# Editing a minibinder against flagellar FliJ

A tyrosine stands out near the C-terminal end of the target, the flagellar protein FliJ from Butyrivibrio, offering an aromatic ring on a helix rich in charged side chains. The binder is a 92-residue minibinder that meets FliJ with two helices and the loop between them. Every structure and outcome described here is a computed prediction, and none comes from an experiment.

Target sequence: MAKFVYRLQNILNIKNKIENQAKSAYAEAMGRLRKVQSELEILIARKKSLEDDYRRLATGILSPISLKEAKNAMDYNKEEIKDKLLELRVAEKNLDVAKTKLNEAVKDRKIHEKLREHSFEEFLAELSAQEKKEIDEIVSYRFTADSEKDIKEN

Starting binder: MQEIVDALVNILLVLYLQAAKVYRKIEDLKDEAREIMRENPKPTPEAVERLDEIKEELKKAYKEFRKLLKLGMKVMKKYEKYEKMLEELEAS

Structure prediction before any mutation:
């Protein structure tokens, strides 16, 4: 009993470690996604600021050099937003991967907890009884296949 | 020595994942058998044939599951032995 519990605890501790690693990876992926979202918000706010600057320059004393510089800044910001949207897609994909791995680790831990809840010898005896029960059910079904059920239709 | 302990942990992980996979297969086979019997209260040749296949698959899966559990217990005992030796070295 105690010896079997120690064996299962060590195995479940390994699964708990993997689940904890998957939780940490998920939290890290969430943090990265939030960082990329915040950076994108900054770039969008800058886009609005650059558009306001361009409108101001276009309605005042015209300077071709100042208008060209403002347009170049807007073009650079547009490329930054495009690149950040690609980073956002990668961060979202990485989060989905981490979530899937976490779900798999949680399912595996639950199965191993069931194994720990039984003594090893008692669990093996229970498995043998379960196997016999399932086999007997199939055999019983096959026996009724030879029954007179089809004959009764007459 | 730490290398050996780490290797044994990895082996235990692999064995545990394999055992979990076989256990899921056992549960899937049990569910399929029950559904076939429920959906076919009057046995058909097709139902009987599939159930005979499930019976043989169940026997094989239970045998493999017990084998993996016994091997896992052997590896766990070895892991415990090496972990105790590592603790003694770190204490000195």
């Amino acid at each position: 009993m105690a010896k079997f519990v120690y064996r299962l605890q060590n195995i479940l501790n390994i699964k708990n470690k993997i689940e904890n690693q998957a939780k940490s990876a998920y939290a890290e992926a969430m943090g990265r996604l939030r960082k990329v979202q915040s950076e994108l918000e900054i770039l969008i706010a800058r886009k609005k600021s650059l558009e306001d600057d361009y409108r101001r320059l276009a309605t005042g004393i015209l300077s071709p050099i100042s208008l060209k510089e403002a347009k170049n800044a807007m073009d650079y910001n547009k490329e930054e937003i495009k690149d950040k949207l690609l980073e956002l897609r990668v961060a979202e994909k990485n989060l989905d991967v981490a979530k899937t791995k976490l779900n798999e680790a949680v399912k595996d831990r639950k199965i191993h907890e069931k194994l720990r809840e039984h003594s090893f010898e008692e669990f093996l005896a229970e498995l043998s009884a379960q196997e016999k029960k399932e086999i007997d059910e199939i055999v019983s079904y096959r026996f009724t296949a030879d029954s007179e059920k089809d004959i009764k239709e007459n | 020595m730490q290398e050996i302990v780490d290797a044994l942990v990895n082996i235990l992980l692999v064995l545990y994942l394999q055992a979990a996979k076989v256990y899921r297969k056992i549960e899937d086979l049990k569910d399929e058998a029950r559904e076939i019997m429920r959906e076919n209260p009057k046995p058909t040749p097709e139902a009987v044939e599939r159930l005979d296949e499930i019976k043989e698959e169940l026997k094989k899966a239970y045998k493999e599951f017990r084998k993996l559990l016994k091997l896992g217990m052997k590896v766990m005992k070895k892991y415990e032995k090496y972990e105790k030796m590592l603790e003694e070295l770190e204490a000195s």

At the start, the binder's loop lies against that tyrosine, target Tyr141, and its second helix runs along the target from Arg142 back to Phe120. Each variant is made from the incumbent, the best design so far, and compared with it. Residues belong to the binder unless marked as the target's.

## Tryptophan at 27

Is predicted binding up, down or flat with tryptophan in place of Glu27?

Flat, so the edit is dropped. Neither side chain makes a lasting target contact from this first-helix position, which may explain the indifference. Nearby, Lys30 takes over from Arg34 in a salt bridge to target Glu134.

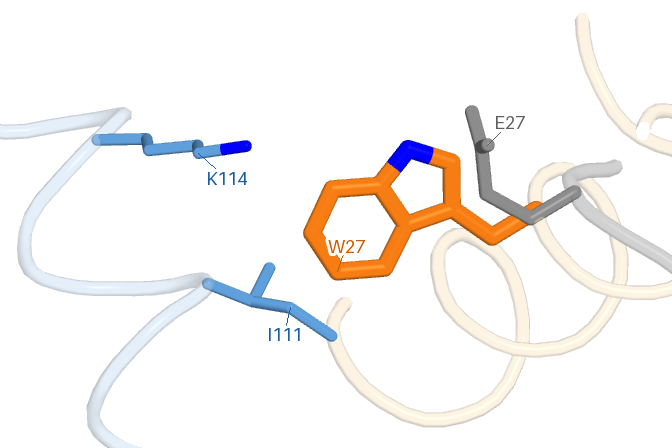
Tryptophan (orange) in place of Glu27 (gray), with target Ile111 and Lys114 (blue). Each close-up shows one of several predicted models, with close polar atoms joined by dashes; the description keeps to bonds found in a majority of the models.

## Lysine at 34

Does lysine in place of Arg34 favor or disfavor modelled binding?

It does neither, and arginine stays. This first-helix position loses its salt bridge to target Glu134, but the binder shifts and Lys30 forms one instead, plausibly compensating.

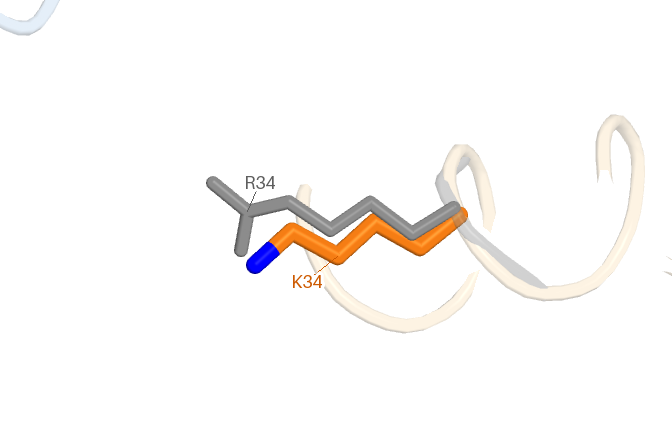
Lysine in place of Arg34, with the old binder laid onto the new pose.

## Methionine at 16, arginine at 62

With methionine in place of Tyr16 and arginine in place of Tyr62, is the variant predicted to bind more tightly?

No, less tightly, and both edits are dropped. First-helix Tyr16 only grazes target Leu8, whereas second-helix Tyr62 rests on target Leu127, Gln130 and Glu131. Losing that ring's packing may matter, but the variant cannot be placed reliably and neither edit is isolated.

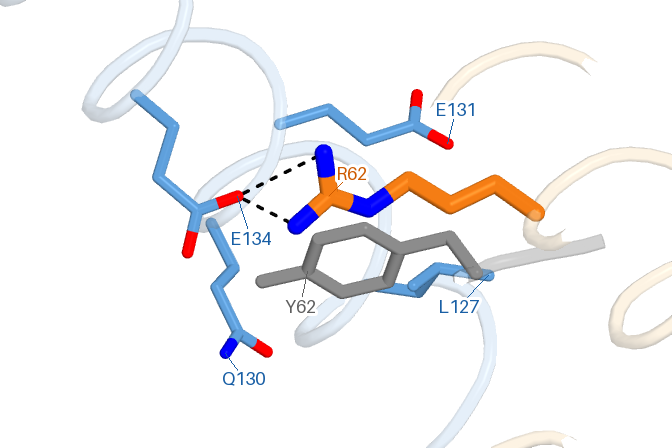
Arginine in place of Tyr62, with target Leu127, Gln130, Glu131 and Glu134.

## Alanine at 69

Does alanine in place of Leu69 weaken or strengthen the computed association?

It strengthens it, and this variant becomes the incumbent. On the second helix, leucine touches target Phe120 and Phe123, while alanine touches target Phe120 and Leu124. The binder resettles: Asp6 pairs with target Lys3, and Leu12 and Leu13 reach target Phe4. The gain may come from this new seating more than from smallness itself.

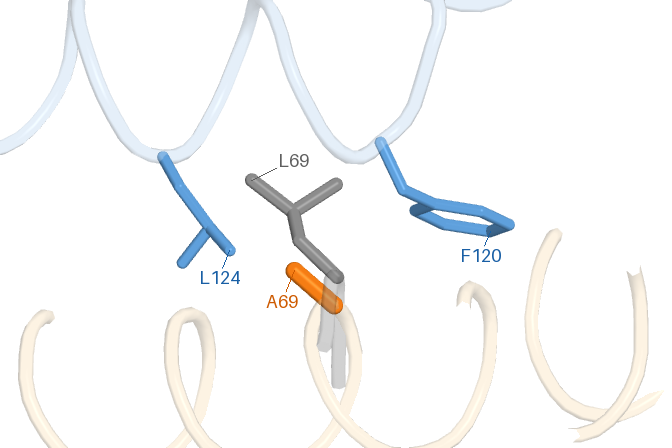
Alanine in place of Leu69, with target Phe120 and Leu124 and the old binder laid onto the new pose.

## Glutamate at 13, tryptophan at 27

How does a variant with glutamate in place of Leu13 and tryptophan in place of Glu27 compare with the incumbent?

It is predicted to bind more tightly, and both first-helix edits are kept. Leu13 lies against target Phe4 and Arg7; glutamate instead answers that arginine's charge with a salt bridge and touches target Ile11. Where Glu27 has no stable partner, tryptophan now covers target Lys107, Lys110 and Ile111, whose hydrocarbon portions suit a broad ring. Arg24 also gains a bridge to target Asp108. The two edits' shares cannot be separated.

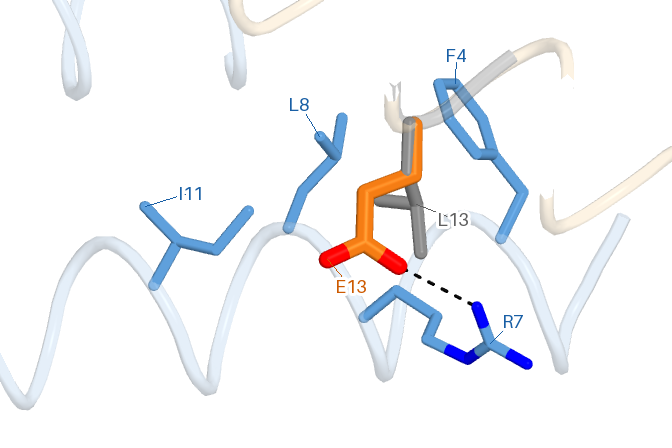
Glutamate in place of Leu13, with target Phe4, Arg7, Leu8 and Ile11.

## Glutamate at 28, glutamine at 37

What would you expect from glutamate in place of Asp28 and glutamine in place of Met37?

Expect weaker binding, so neither first-helix edit stays. Asp28's salt bridge to target Lys107 dwindles to a glancing contact, although the charge is conserved. Glutamine keeps methionine's contact with target Tyr141 but loses the hydrophobic target Ile138. Salt bridges from Asp31 and Arg34 disappear too, and either edit could be responsible.

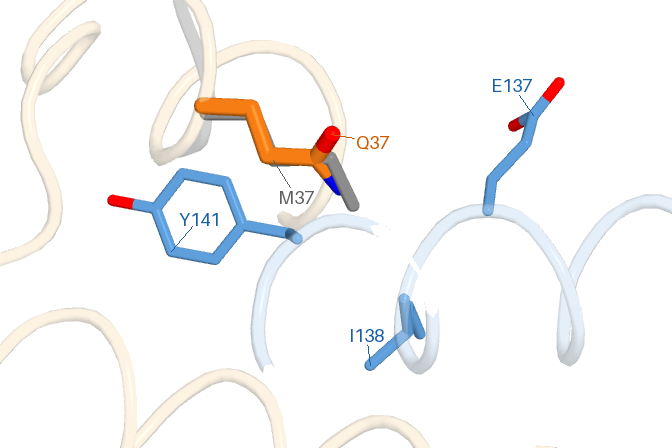
Glutamine in place of Met37, with target Glu137, Ile138 and Tyr141.

## Phenylalanine at 23

Up, down or flat: where does computed binding go with phenylalanine in place of Tyr23?

It stays flat, and tyrosine remains. Without its hydroxyl, this first-helix ring still meets target Ile111 and Phe123 but leaves target Lys114 and Leu127. The ring seems to supply most of what matters here.

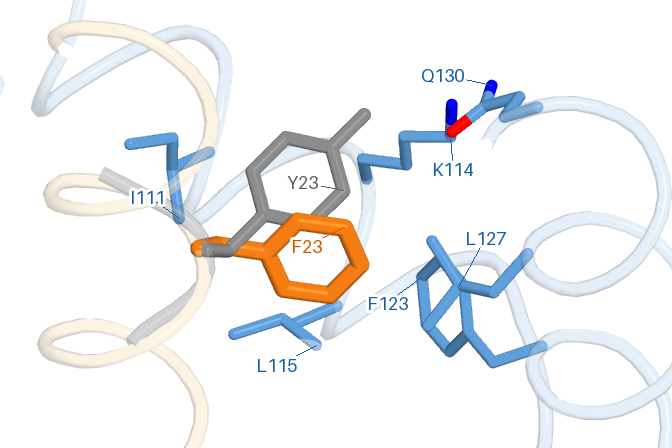
Phenylalanine in place of Tyr23, with target Ile111, Lys114, Phe123 and Leu127.

## Serine at 30, tyrosine at 69

Do serine in place of Lys30 and tyrosine in place of Ala69 favor or disfavor binding?

They favor it in the prediction, and both carry forward. On the first helix, serine hydrogen-bonds to target Glu134, which lysine merely leans on. Tyrosine keeps alanine's contacts with target Phe120 and Leu124 and adds target Phe123, plausibly filling out an aromatic cluster. Leu12 also reaches target Phe120, though Arg34 loses its salt bridges. The credit belongs to the pair.

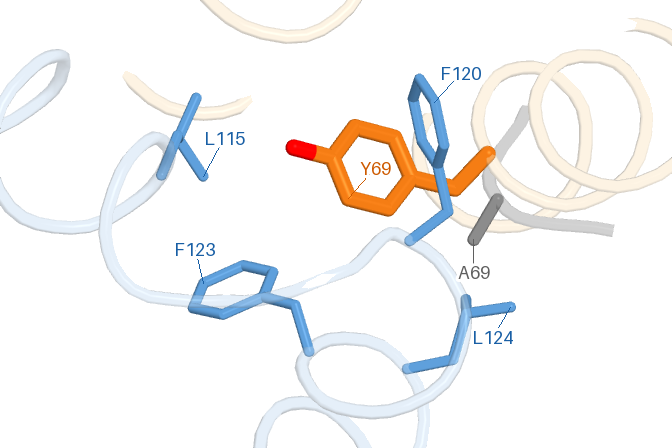
Tyrosine in place of Ala69, with target Phe120, Phe123 and Leu124.

## Glutamate at 17, valine at 69

Do glutamate in place of Leu17 and valine in place of Tyr69 give tighter modelled binding?

No, far weaker, and the incumbent stands. First-helix position 17 trades hydrophobic contact with target Ile11 for a hydrogen bond to target His112, perhaps poor payment for bringing a charge into the interface. Valine retains target Phe120 and Leu124 but misses target Phe123. Either change could contribute.

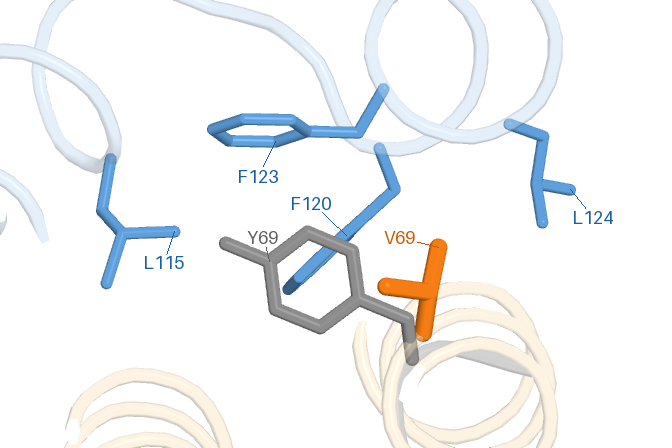
Valine in place of Tyr69, with target Phe120, Phe123 and Leu124.

## Phenylalanine at 12, asparagine at 52

Do phenylalanine in place of Leu12 and asparagine in place of Asp52 weaken or strengthen the predicted association?

They weaken it greatly and are discarded. First-helix Leu12 spans target Phe4 and Phe120, while the bulkier ring meets target Phe4 and Leu8. On the second helix, neutral asparagine still touches and hydrogen-bonds to target Arg142 but gives up aspartate's salt bridge. Both losses are plausible causes.

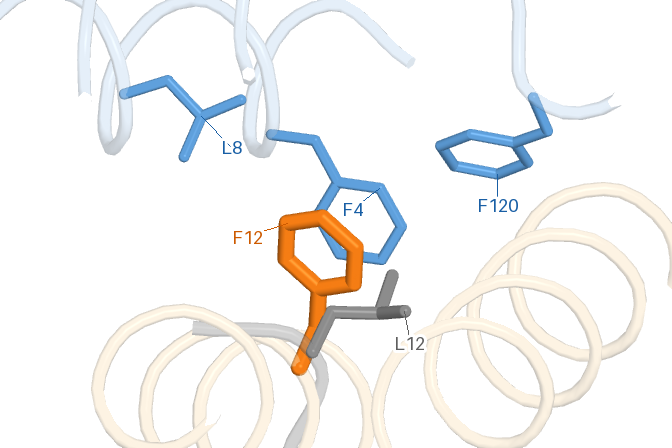
Phenylalanine in place of Leu12, with target Phe4, Leu8 and Phe120.

## Phenylalanine at 59

How does binding with phenylalanine in place of Lys59 compare with the incumbent's?

It is computed to be about the same, so lysine stays. This second-helix lysine only brushes target Glu131 and Ile135, and the ring brushes just the glutamate. Extra hydrophobic surface apparently earns little without a close partner.

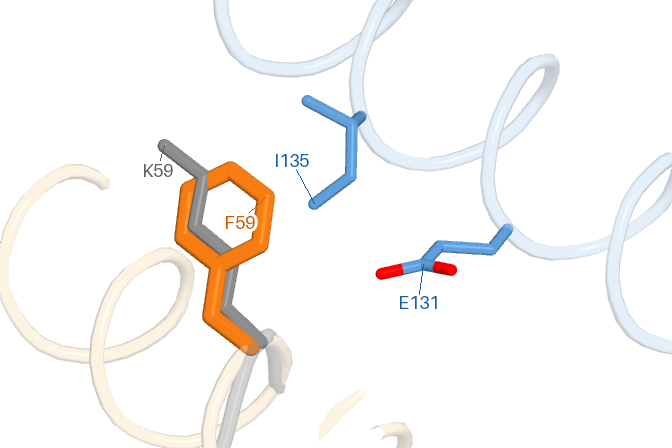
Phenylalanine in place of Lys59, with target Glu131 and Ile135.

## Aspartate at 2, leucine at 33

What should follow from aspartate in place of Gln2 and leucine in place of Ala33?

Expect much weaker binding; both first-helix edits are dropped. Position 2 loses a faint contact with target Lys3. Leucine keeps alanine's contact with target Ile138 and adds target Glu134. Farther off, Leu12, Leu17 and Tyr23 lose interactions. Added bulk might disturb the helix's seating, but the local contacts do not explain so large a fall.

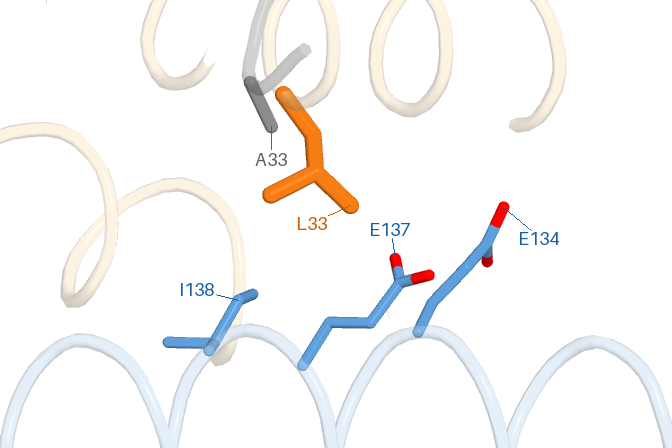
Leucine in place of Ala33, with target Glu134, Glu137 and Ile138.

## Leucine at 66

Is modelled binding up, down or flat with leucine in place of Arg66?

Sharply down, so arginine stays. From the second helix, arginine both lies against target Leu124 and forms a salt bridge with target Glu131. Leucine cannot make the bridge and scarcely reaches target Leu124. This lone edit suggests that reach, charge or both matter here.

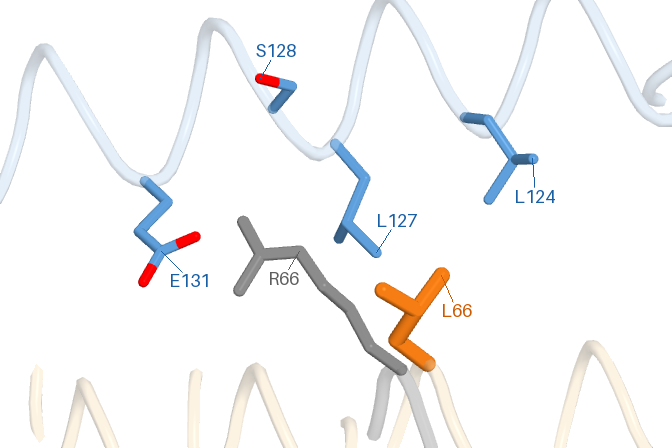
Leucine in place of Arg66, with target Leu124, Leu127, Ser128 and Glu131.

## Glutamate at 42, isoleucine at 51

Do glutamate in place of Lys42 and isoleucine in place of Leu51 favor or disfavor predicted binding?

They do neither and are not kept. In the loop, lysine skims target Tyr141, while glutamate sits near the like-charged target Glu148. On the second helix, isoleucine preserves leucine's contact with target Tyr141. The repulsion may be mild, or offset elsewhere.

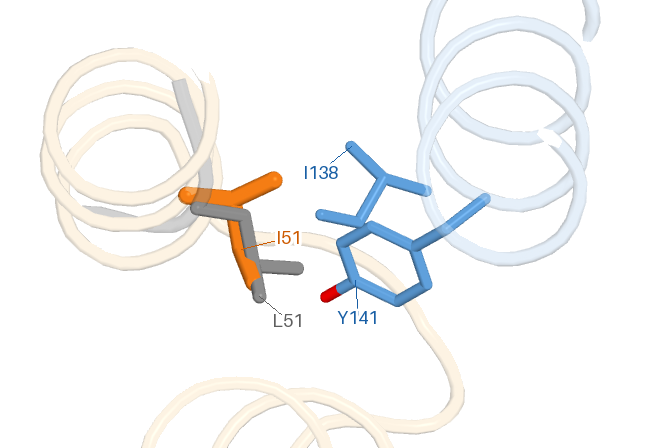
Isoleucine in place of Leu51, with target Ile138 and Tyr141.

## Alanine at 13, lysine at 66

With alanine in place of Glu13 and lysine in place of Arg66, is computed binding tighter?

No, much weaker, and the incumbent holds. Alanine still touches target Arg7 but loses the salt bridge to it, along with the contact to target Ile11. Lysine keeps arginine's partners, target Leu124 and Glu131, and adds target Leu127 and Ser128. That casts suspicion on position 13, though it does not clear lysine.

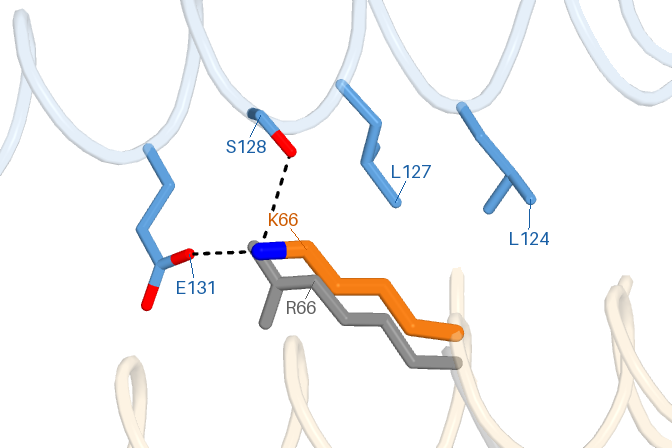
Lysine in place of Arg66, with target Leu124, Leu127, Ser128 and Glu131.

## Phenylalanine at 66, serine at 72

Do phenylalanine in place of Arg66 and serine in place of Gly72 weaken or strengthen the modelled association?

They weaken it severely, and neither stays. The ring lies across target Leu124, Leu127 and Ser128 but cannot form the salt bridge to target Glu131. Farther along the second helix, serine, like glycine, hardly meets target Phe120. The missing bridge is the likelier cause, consistent with leucine at 66.

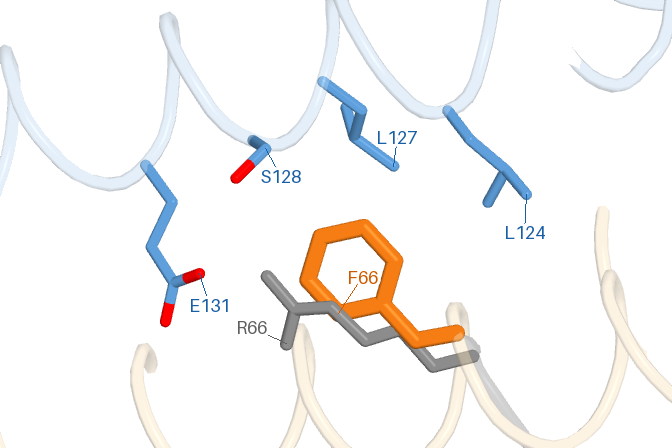
Phenylalanine in place of Arg66, with target Leu124, Leu127, Ser128 and Glu131.

## Aspartate at 27

How does the variant with aspartate in place of Trp27 compare with the incumbent?

It is predicted to bind far more weakly, so tryptophan stays. Broad contact with target Lys107, Lys110 and Ile111 shrinks to a light touch on target Lys107 and Ile111. An acid might seem suited to lysines, but no salt bridge forms. In this pose, covering the surface appears to count for more.

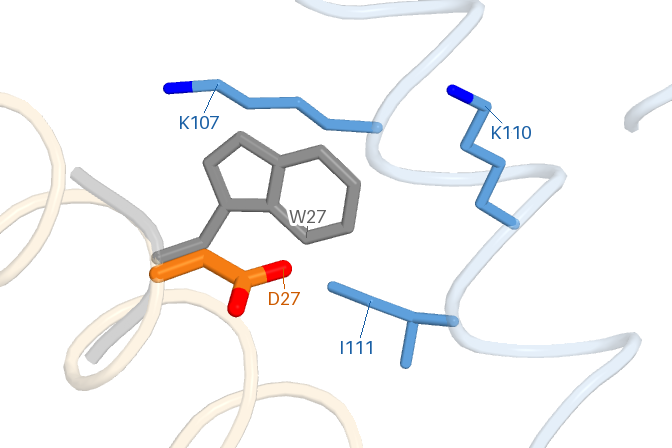
Aspartate in place of Trp27, with target Lys107, Lys110 and Ile111.

## What FliJ asks of a binder

The best design overall has glutamate in place of Leu13, tryptophan in place of Glu27, serine in place of Lys30 and tyrosine in place of Leu69. Its predicted binding is far better than the starting design's, and its interface is modelled with confidence.

Final binder: MQEIVDALVNILEVLYLQAAKVYRKIWDLSDEAREIMRENPKPTPEAVERLDEIKEELKKAYKEFRKLYKLGMKVMKKYEKYEKMLEELEAS

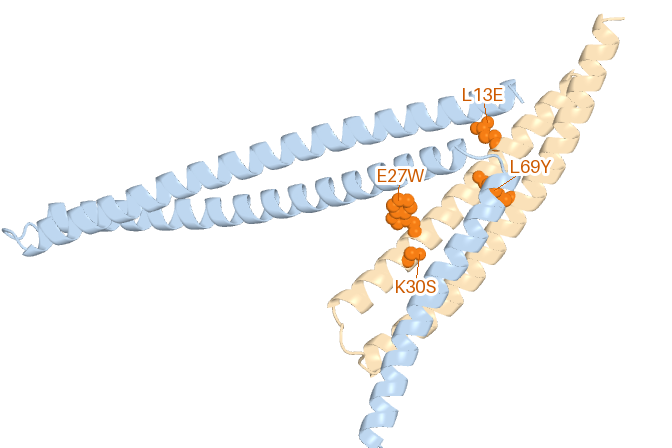
The final complex, with the target pale blue, the binder pale orange and side chains that differ from the start as orange spheres.

The predictions favor a binder that engages FliJ along both helices. Single edits give the firmest support to a broad ring at 27, over target Lys107, Lys110 and Ile111 once the pose brings them within reach, and to arginine at 66, joining target Leu124 and Glu131.

Paired edits suggest further preferences: acids at 13 and 52 for target Arg7 and Arg142, leucines at 12 and 17 for target Phe4, Phe120 and Ile11, and tyrosines at 62 and 69 along the target stretch from Phe120 to Glu134. Serine at 30 suits target Glu134, while methionine at 37 and an aliphatic side chain at 51 flank target Tyr141.

The predictions disfavor a short acid at 27 and hydrophobic replacements at 66. Less certainly, they argue against neutralizing 13 or 52, charging 17, or enlarging 12 or 33.